Q: What chemical problem does this site pose?

A: The target, an NlpC/P60 domain-containing protein from a Flavobacteriaceae bacterium, presents loops rich in tyrosine and serine. A binder must cover aromatic rings while satisfying hydroxyls and exposed backbone, here using the third and fourth helices of a 77-residue minibinder. Every structure and effect discussed is predicted, and none is measured.

Q: The target sequence is: MKKLLFLFVCTLILSSCGAKKIAQASKEPSREEKLTRIFKKYEKSPYVYGGTTIRGFDCSGFVQRVYLDAFKLSIPRTTKVLIKTGKKVKKNQFQPGDLLFFKPSKKYFHVGIYSGNQYFIHSSSSYGVSKTQLENPYWKKHFLYARRILTSK

The starting binder is: MTFEERLALFSPRIAKLVRRIAQKVKTPRQWRFLELNVRRMVELRDRESDEEILEFWRVFEDEMLAQNAYEEALRRQ

Predicted structure:
Amino acid sequence: MKKLLFLFVCTLILSSCGAKKIAQASKEPSREEKLTRIFKKYEKSPYVYGGTTIRGFDCSGFVQRVYLDAFKLSIPRTTKVLIKTGKKVKKNQFQPGDLLFFKPSKKYFHVGIYSGNQYFIHSSSSYGVSKTQLENPYWKKHFLYARRILTSK
Amino acid sequence: MTFEERLALFSPRIAKLVRRIAQKVKTPRQWRFLELNVRRMVELRDRESDEEILEFWRVFEDEMLAQNAYEEALRRQ
Repeated sequence: MKKLLFLFVCTLILSSCGAKKIAQASKEPSREEKLTRIFKKYEKSPYVYGGTTIRGFDCSGFVQRVYLDAFKLSIPRTTKVLIKTGKKVKKNQFQPGDLLFFKPSKKYFHVGIYSGNQYFIHSSSSYGVSKTQLENPYWKKHFLYARRILTSK
Repeated sequence: MTFEERLALFSPRIAKLVRRIAQKVKTPRQWRFLELNVRRMVELRDRESDEEILEFWRVFEDEMLAQNAYEEALRRQ
């Protein structure tokens, strides 16, 4: 009697656990929700030249990490390669996940990720991992163009 | 090693630029990021050209000063 009850309880637990996992797997968060969650994970990280970890990111190191964590996609390490990746996107067509490129100097490129609602997330040299308005005067002045790597959405 | 001792490992042009930036720092967070990247550039100084290091610091300064001005303008509203 106790062994039969144990098997019954184990069966019910496994069925309930499986049903919850299936239901959770069918509720995929939006790209914006994924980006928000990953930004919160890293929002205190400083900028570090050549950095690729929570202890410090450079601009493309942060973008690469976010793409891996949010979208399970490995993208090129450097801004010079990323700026040629994917398709160009017009300003009025930005979607969460689009890469935004900036040129603050003749030889220096900067990259961030459009996160929705006229914001982008990036690792800024003087402010670290930040969520910044597209209308910020410095970033608006230096905006170059956007690229879309994520397709079929 | 002190901040000035680290700067002495770079050319006079780089050291002068970083000291100028340090004098304009407004927040502890900006100071921390300045220090972190000075230490990082010490690690990389044999692999990065002086012109690459100067370019990084010029962009750092421009970005920091623009943000300081933006935040100052917001405080006056």

How are the rounds compared?

A: Each is judged against the template, the best design so far. Substitutions are always in the binder, and the residues they contact are the target's.

Q: The first round makes Thr27Val, Trp31Arg and Glu48Ile. Thr27 and Trp31 have no steady contact, while Glu48, in a loop, lies against and hydrogen-bonds to the target's Tyr49. Do these favour or disfavour binding?

A: They favour predicted binding, and all three enter the template. Ile48 still covers Tyr49, while the binder's Glu52 takes over the hydrogen bond. Val27 grazes Tyr127 and Arg31 makes no steady contact. A nonpolar neighbour may suit the Tyr49 ring, but no substitution is tested alone.

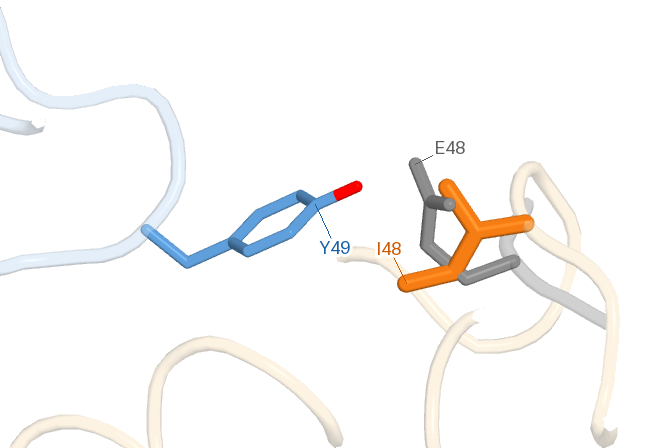
Glu48Ile beside Tyr49, with the old side chain gray, the new one orange and target residues blue. Each close-up shows one of several predicted models, with close polar atoms joined by dashes; the text goes by what most predictions agree on, which may be fewer bonds.

Q: Leu36 rests on Pro46, and Val59 on Pro104 and Tyr108. Glu63 hydrogen-bonds to Ser124, Ser125 and Ser126 and lies against Tyr138 and Trp139. With Leu36Phe, Val59Trp and Glu63Gln, would binding get stronger?

A: No, it is predicted to weaken greatly. Phe36 stays on Pro46, Trp59 trades Tyr108 for neighbours including Tyr47 and His110, and Gln63 bonds only to Ser126. Added bulk may disturb the fit around the serines.

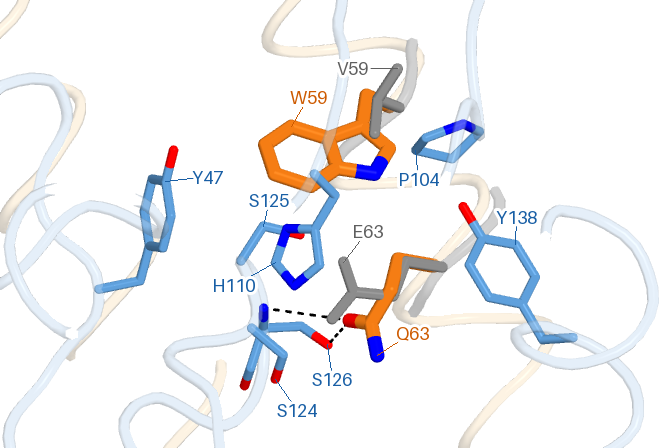
Glu63Gln and Val59Trp with Tyr47, Pro104, His110 and Ser124 to Ser126.

Q: What's the verdict on Phe60His with Glu63Met? Phe60 covers Ser125 and Ser126, which Glu63 also binds.

A: Unfavourable, with weaker predicted binding. His60 touches Tyr47 and bonds to Ser125. Met63 keeps the aromatic contacts, but its nonpolar side chain abandons the serine hydrogen bonds, a plausible cost.

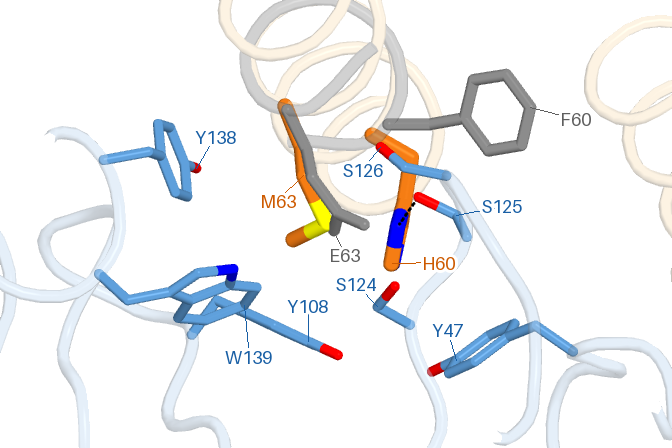
Glu63Met and Phe60His with Tyr47, Ser124 to Ser126, Tyr138 and Trp139.

Q: Phe33 sits against Pro46, Ser126, Tyr127 and Gly128, and Glu52 bonds to Tyr49. What verdict would you give Phe33Trp with Glu52Ile?

A: Unfavourable; computed binding drops sharply. Trp33 loses Ser126, Ile52 only brushes Tyr49, and the binder's Ile48 leaves that ring. Tryptophan may be too large for this space, though either substitution could be responsible.

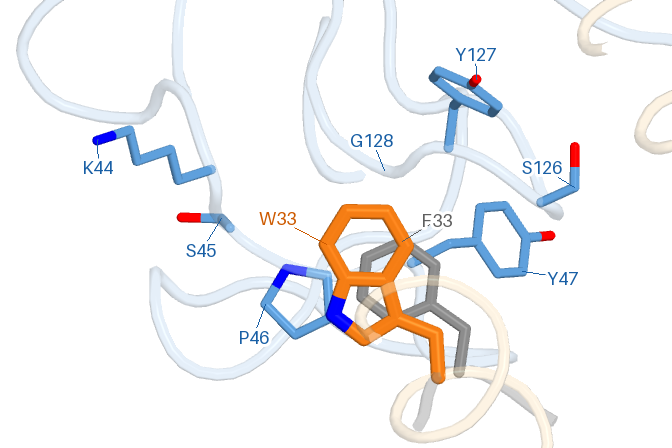
Phe33Trp with Pro46, Ser126, Tyr127 and Gly128.

Q: Arg29 lies on Tyr127, Glu55 bonds to Ser105 and touches Lys107, and Gln67 touches Tyr127 and bonds to Asn136. Do Arg29His, Glu55Ser and Gln67Met push affinity up or down?

A: Neither direction, the prediction suggests, so the template stays. His29 adds a bond to the Ser126 backbone, Ser55 just reaches Lys107, and Met67 keeps both neighbours without bonding. The lost hydrogen bonds may be dispensable or offset.

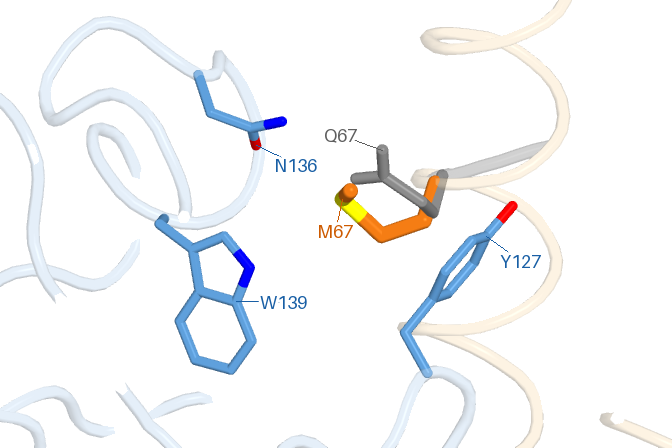
Gln67Met with Tyr127, Asn136 and Trp139.

Q: Comment on Leu36Tyr with Val59Leu, replacing the residues that rest on Pro46 and on Pro104 and Tyr108.

A: They strongly disfavour modelled binding. Tyr36 shifts to the target's Val48 and bonds to its Arg55 backbone. Leu59 loses Tyr108, and the binder's Glu63 loses its Ser126 bonds. The larger side chains may displace the helices.

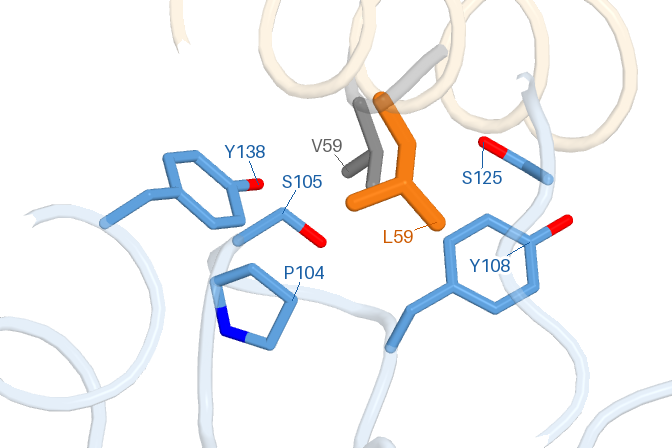
Val59Leu with Pro104, Tyr108 and Ser125.

Q: Arg40 lies along Val48 and Tyr49 and bonds to the latter's backbone. Phe60 covers two serines, and Gln67 meets Tyr127 and Asn136. Would Arg40Val, Phe60Leu and Gln67Met strengthen binding?

A: No, predicted binding stays about the same. Val40 keeps only Val48, Leu60 only Ser125, and Met67 only Tyr127. The contacts don't explain why these losses cost so little.

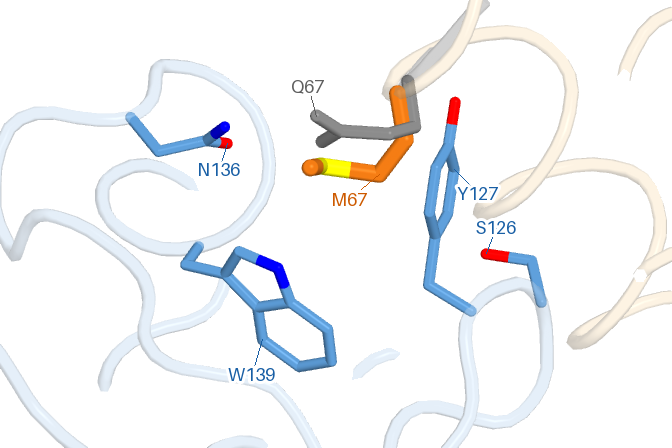
Gln67Met with Ser126, Tyr127 and Asn136.

Q: What about Glu55Tyr, Phe60Ser and Gln67Ile? The old residues meet Ser105 and Lys107, Ser125 and Ser126, and Tyr127 and Asn136, respectively.

A: Unfavourable, with much weaker predicted binding. Tyr55 lies against Lys107 and Tyr108, Ile67 keeps Tyr127, and Ser60 scarcely reaches the serines. Since leucine was tolerated at 60, that position may need nonpolar bulk.

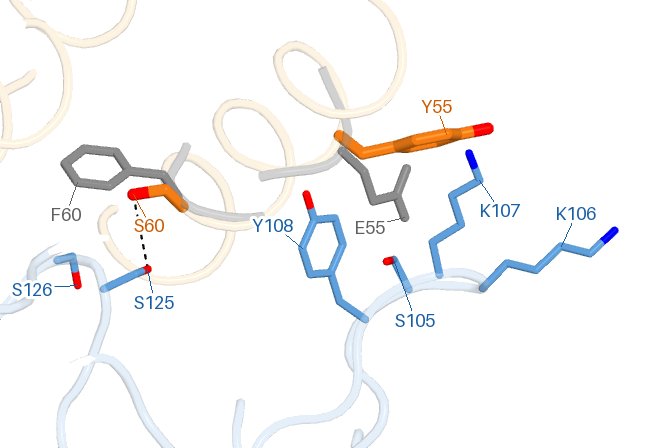
Glu55Tyr and Phe60Ser with Ser105, Lys107, Tyr108, Ser125 and Ser126.

Q: Phe56 sits against Tyr47 and Tyr49, and Glu63 binds the three serines. How would you judge Phe56Tyr with Glu63Gln?

A: Unfavourable; computed binding falls a long way. Tyr56 keeps both rings, but its hydroxyl gains no target partner. Gln63 bonds only to Ser125. An unsatisfied hydroxyl, a thinner serine network or both could explain it.

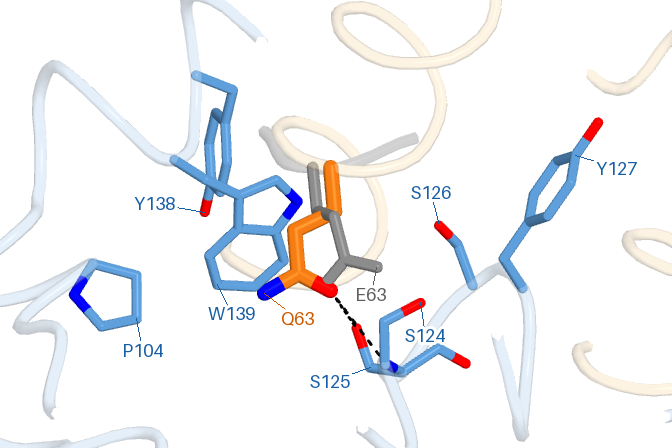
Glu63Gln with Ser124 to Ser126, Tyr138 and Trp139.

Q: Glu55 bonds to Ser105, Glu63 to the serines, and Ala66 touches Tyr138. Do Glu55Asp, Glu63Phe and Ala66Pro move affinity up or down?

A: Far down, by the prediction. Asp55 forms a salt bridge with Lys107, but Phe63, nestled among rings, makes no hydrogen bonds. Pro66 loses Tyr138 and, lacking a backbone NH, may distort the fourth helix.

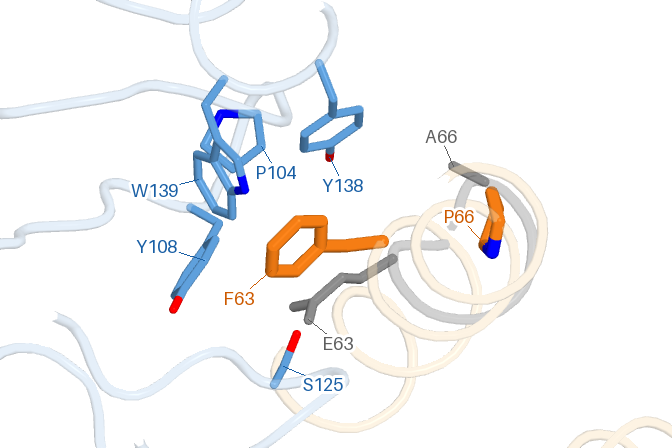
Glu63Phe and Ala66Pro with Pro104, Tyr108, Ser125, Tyr138 and Trp139, the old binder overlaid on the new pose.

Q: Arg32 brushes the target's Lys44 and Pro46, while Arg40 holds Val48 and Tyr49. Do Arg32Leu and Arg40Val favour binding?

A: They heavily disfavour predicted binding, and the binder cannot be placed reliably, so there are no new contacts to read. Arg40Val was tolerated earlier, which casts suspicion on Arg32Leu or on losing both positive charges together.

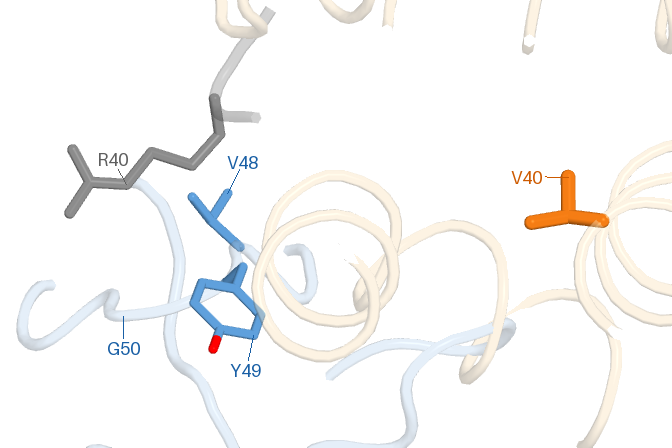
Arg40Val with Val48, Tyr49 and Gly50, overlaid on the template's pose.

Q: Phe33 lies between Pro46 and the Ser126 to Gly128 stretch, and Glu71 grazes Tyr127. If the binder carried Phe33Val and Glu71Met, would it bind more strongly?

A: Yes, it is predicted to, and both join the template. Val33 touches Pro46, Tyr47, Ser126 and Tyr127, while Met71 has no steady contact. The binder's Arg29 gains bonds to the backbone of Glu43 and Ser45. A smaller residue at 33 may let the helix settle better, consistent with the tryptophan round, although Met71 could contribute.

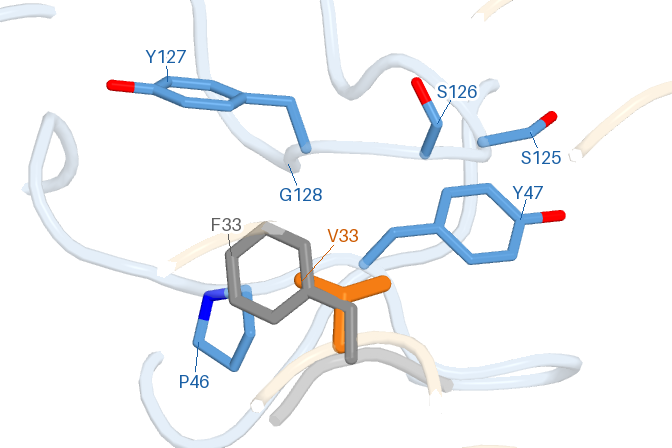
Phe33Val with Pro46, Tyr47, Ser126, Tyr127 and Gly128.

Q: Asn37 bonds to the backbone of Tyr47 and Tyr49, and Val59 rests on Pro104 and Tyr108. What's the verdict on Asn37Leu with Val59Leu?

A: Unfavourable, with far weaker predicted binding and no trustworthy docked structure. Leucine cannot replace an amide's hydrogen bonds, so it may leave target backbone unsatisfied. However, Val59Leu also appeared in an earlier large loss.

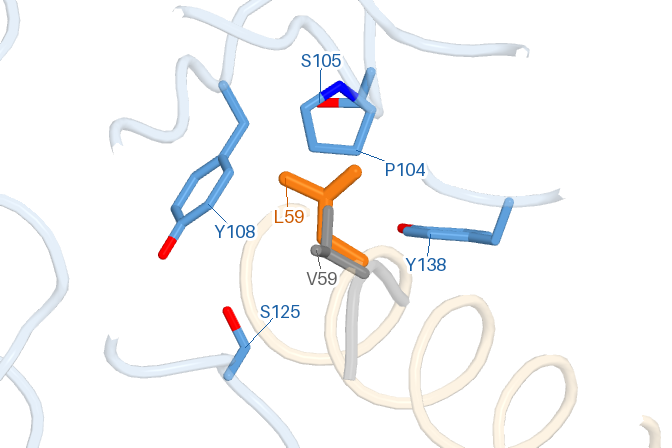
Val59Leu with Pro104, Tyr108 and Ser125, overlaid on the template's pose.

Q: Ile48 covers Tyr49, and Asp62 skims Tyr138. What verdict would you give Ile48Leu with Asp62Asn?

A: Neutral; modelled binding is flat and the template stands. Both contacts persist, and the binder's Phe56 gains Tyr108. Either aliphatic shape seems to suit Tyr49, and the charge at 62 appears unimportant.

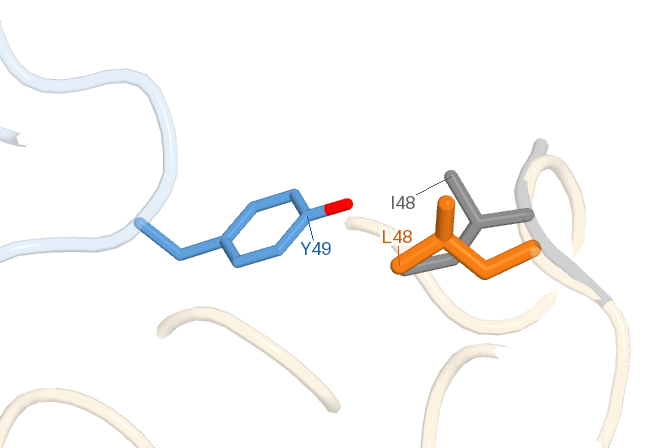
Ile48Leu beside Tyr49.

Q: Gln30 lightly touches Ser126 and Tyr127, and Val59 sits on Pro104 and Tyr108. Which way do Gln30Asn and Val59His push affinity?

A: Neither way, as computed. Asn30 bonds to the Ser126 backbone. His59 keeps both neighbours and bonds to Ser125 and Tyr138, while the binder's Glu55 and Tyr70 lose hydrogen bonds. Size alone therefore seems not to govern position 59; retaining Tyr108 may matter more.

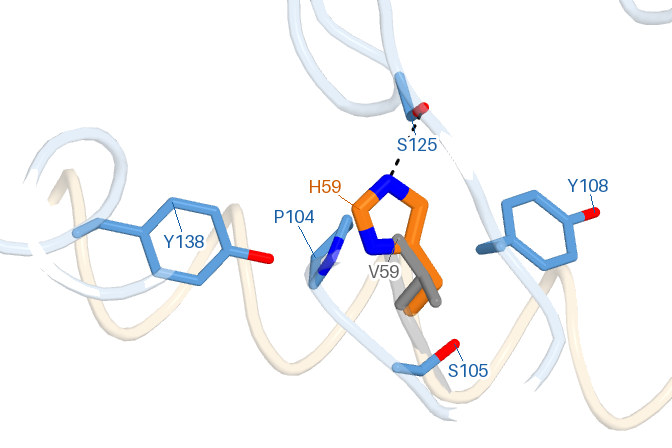
Val59His with Pro104, Tyr108, Ser125 and Tyr138.

Q: Glu55 now bonds to Ser105 and touches Tyr108, while Glu63 binds the Ser124 and Ser126 side chains and the Ser125 and Ser126 backbone. Do Glu55Asp and Glu63Gln favour or disfavour binding?

A: They are predicted to do neither. Asp55 keeps Ser105, and Gln63 bonds to the backbone of both Ser125 and Ser126, whereas earlier it held just one. Bridging that backbone may matter more than charge, and the earlier losses may reflect the accompanying substitutions or the older template.

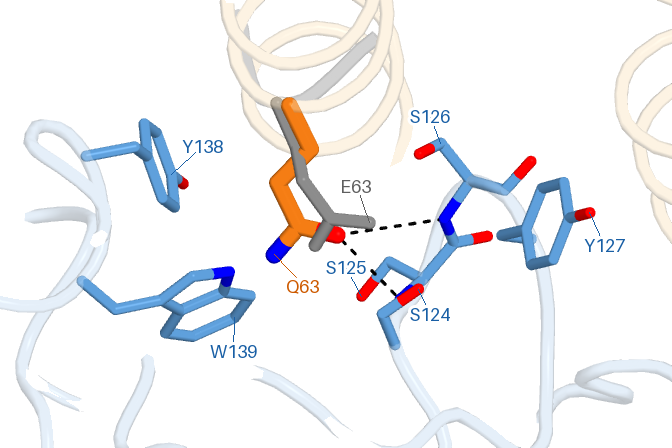
Glu63Gln with Ser124 to Ser126, Tyr138 and Trp139.

Q: Gln30 grazes Ser126 and Tyr127, Leu44 touches Tyr49, and Glu52 bonds to it. Would Gln30His, Leu44Val and Glu52Arg tighten binding?

A: No, expected binding stays about level. His30 lies against Ser126 and Tyr127, Val44 keeps Tyr49, and Arg52 only skims Tyr49 and Tyr108. The Glu52 hydrogen bond seems expendable here, which points back toward Trp33 in the fourth round.

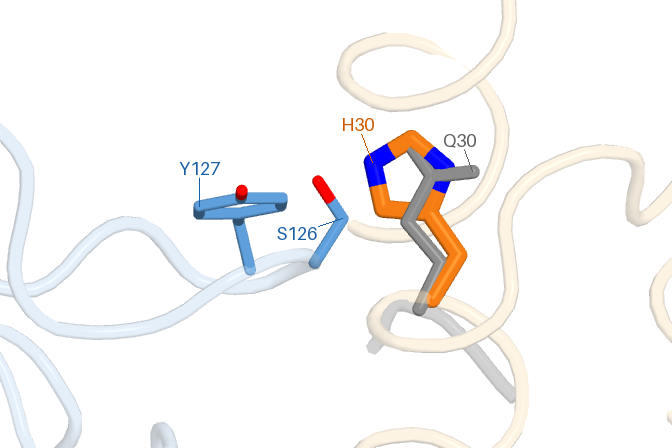
Gln30His with Ser126 and Tyr127.

Q: Which design comes out best?

A: The template from round twelve, carrying Thr27Val, Trp31Arg, Phe33Val, Glu48Ile and Glu71Met. It is predicted to bind far better than the start, with a confidently modelled interface.

Its sequence is: MTFEERLALFSPRIAKLVRRIAQKVKVPRQRRVLELNVRRMVELRDRISDEEILEFWRVFEDEMLAQNAYMEALRRQ

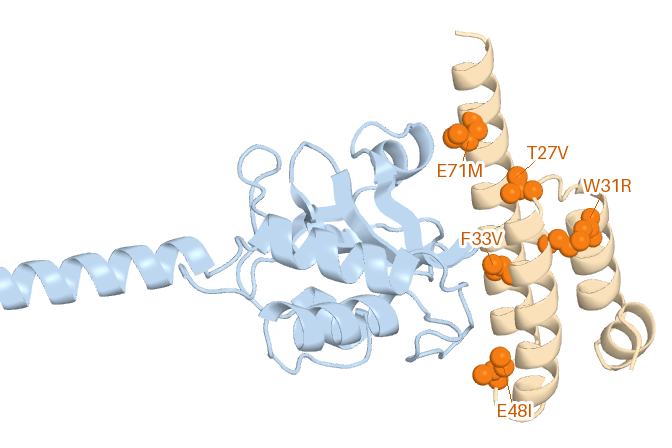
The final complex, with the target pale blue, the binder pale orange and the changed side chains as orange spheres.

Q: What does this target want from a binder?

A: The predictions favour nonpolar cover for the target's Tyr49, from binder positions 41, 44, 48 and 56, with isoleucine or leucine at 48. They favour a compact residue at 33, leucine at 36, valine or histidine at 59, and phenylalanine or leucine at 60.

Polar groups appear most useful against exposed target backbone: Asn37 at Tyr47 and Tyr49, and Glu63, or sometimes glutamine, at the serine loop. Binder positions 30, 55, 62 and 67 look more forgiving.

The predictions discourage tryptophan at 33, aromatics at 36, leucine or tryptophan at 59, nonpolar residues at 37 or 63, tyrosine at 56, serine at 60, proline at 66, and removing Arg32 and Arg40 together. Every substitution came with others, so each preference remains an inference.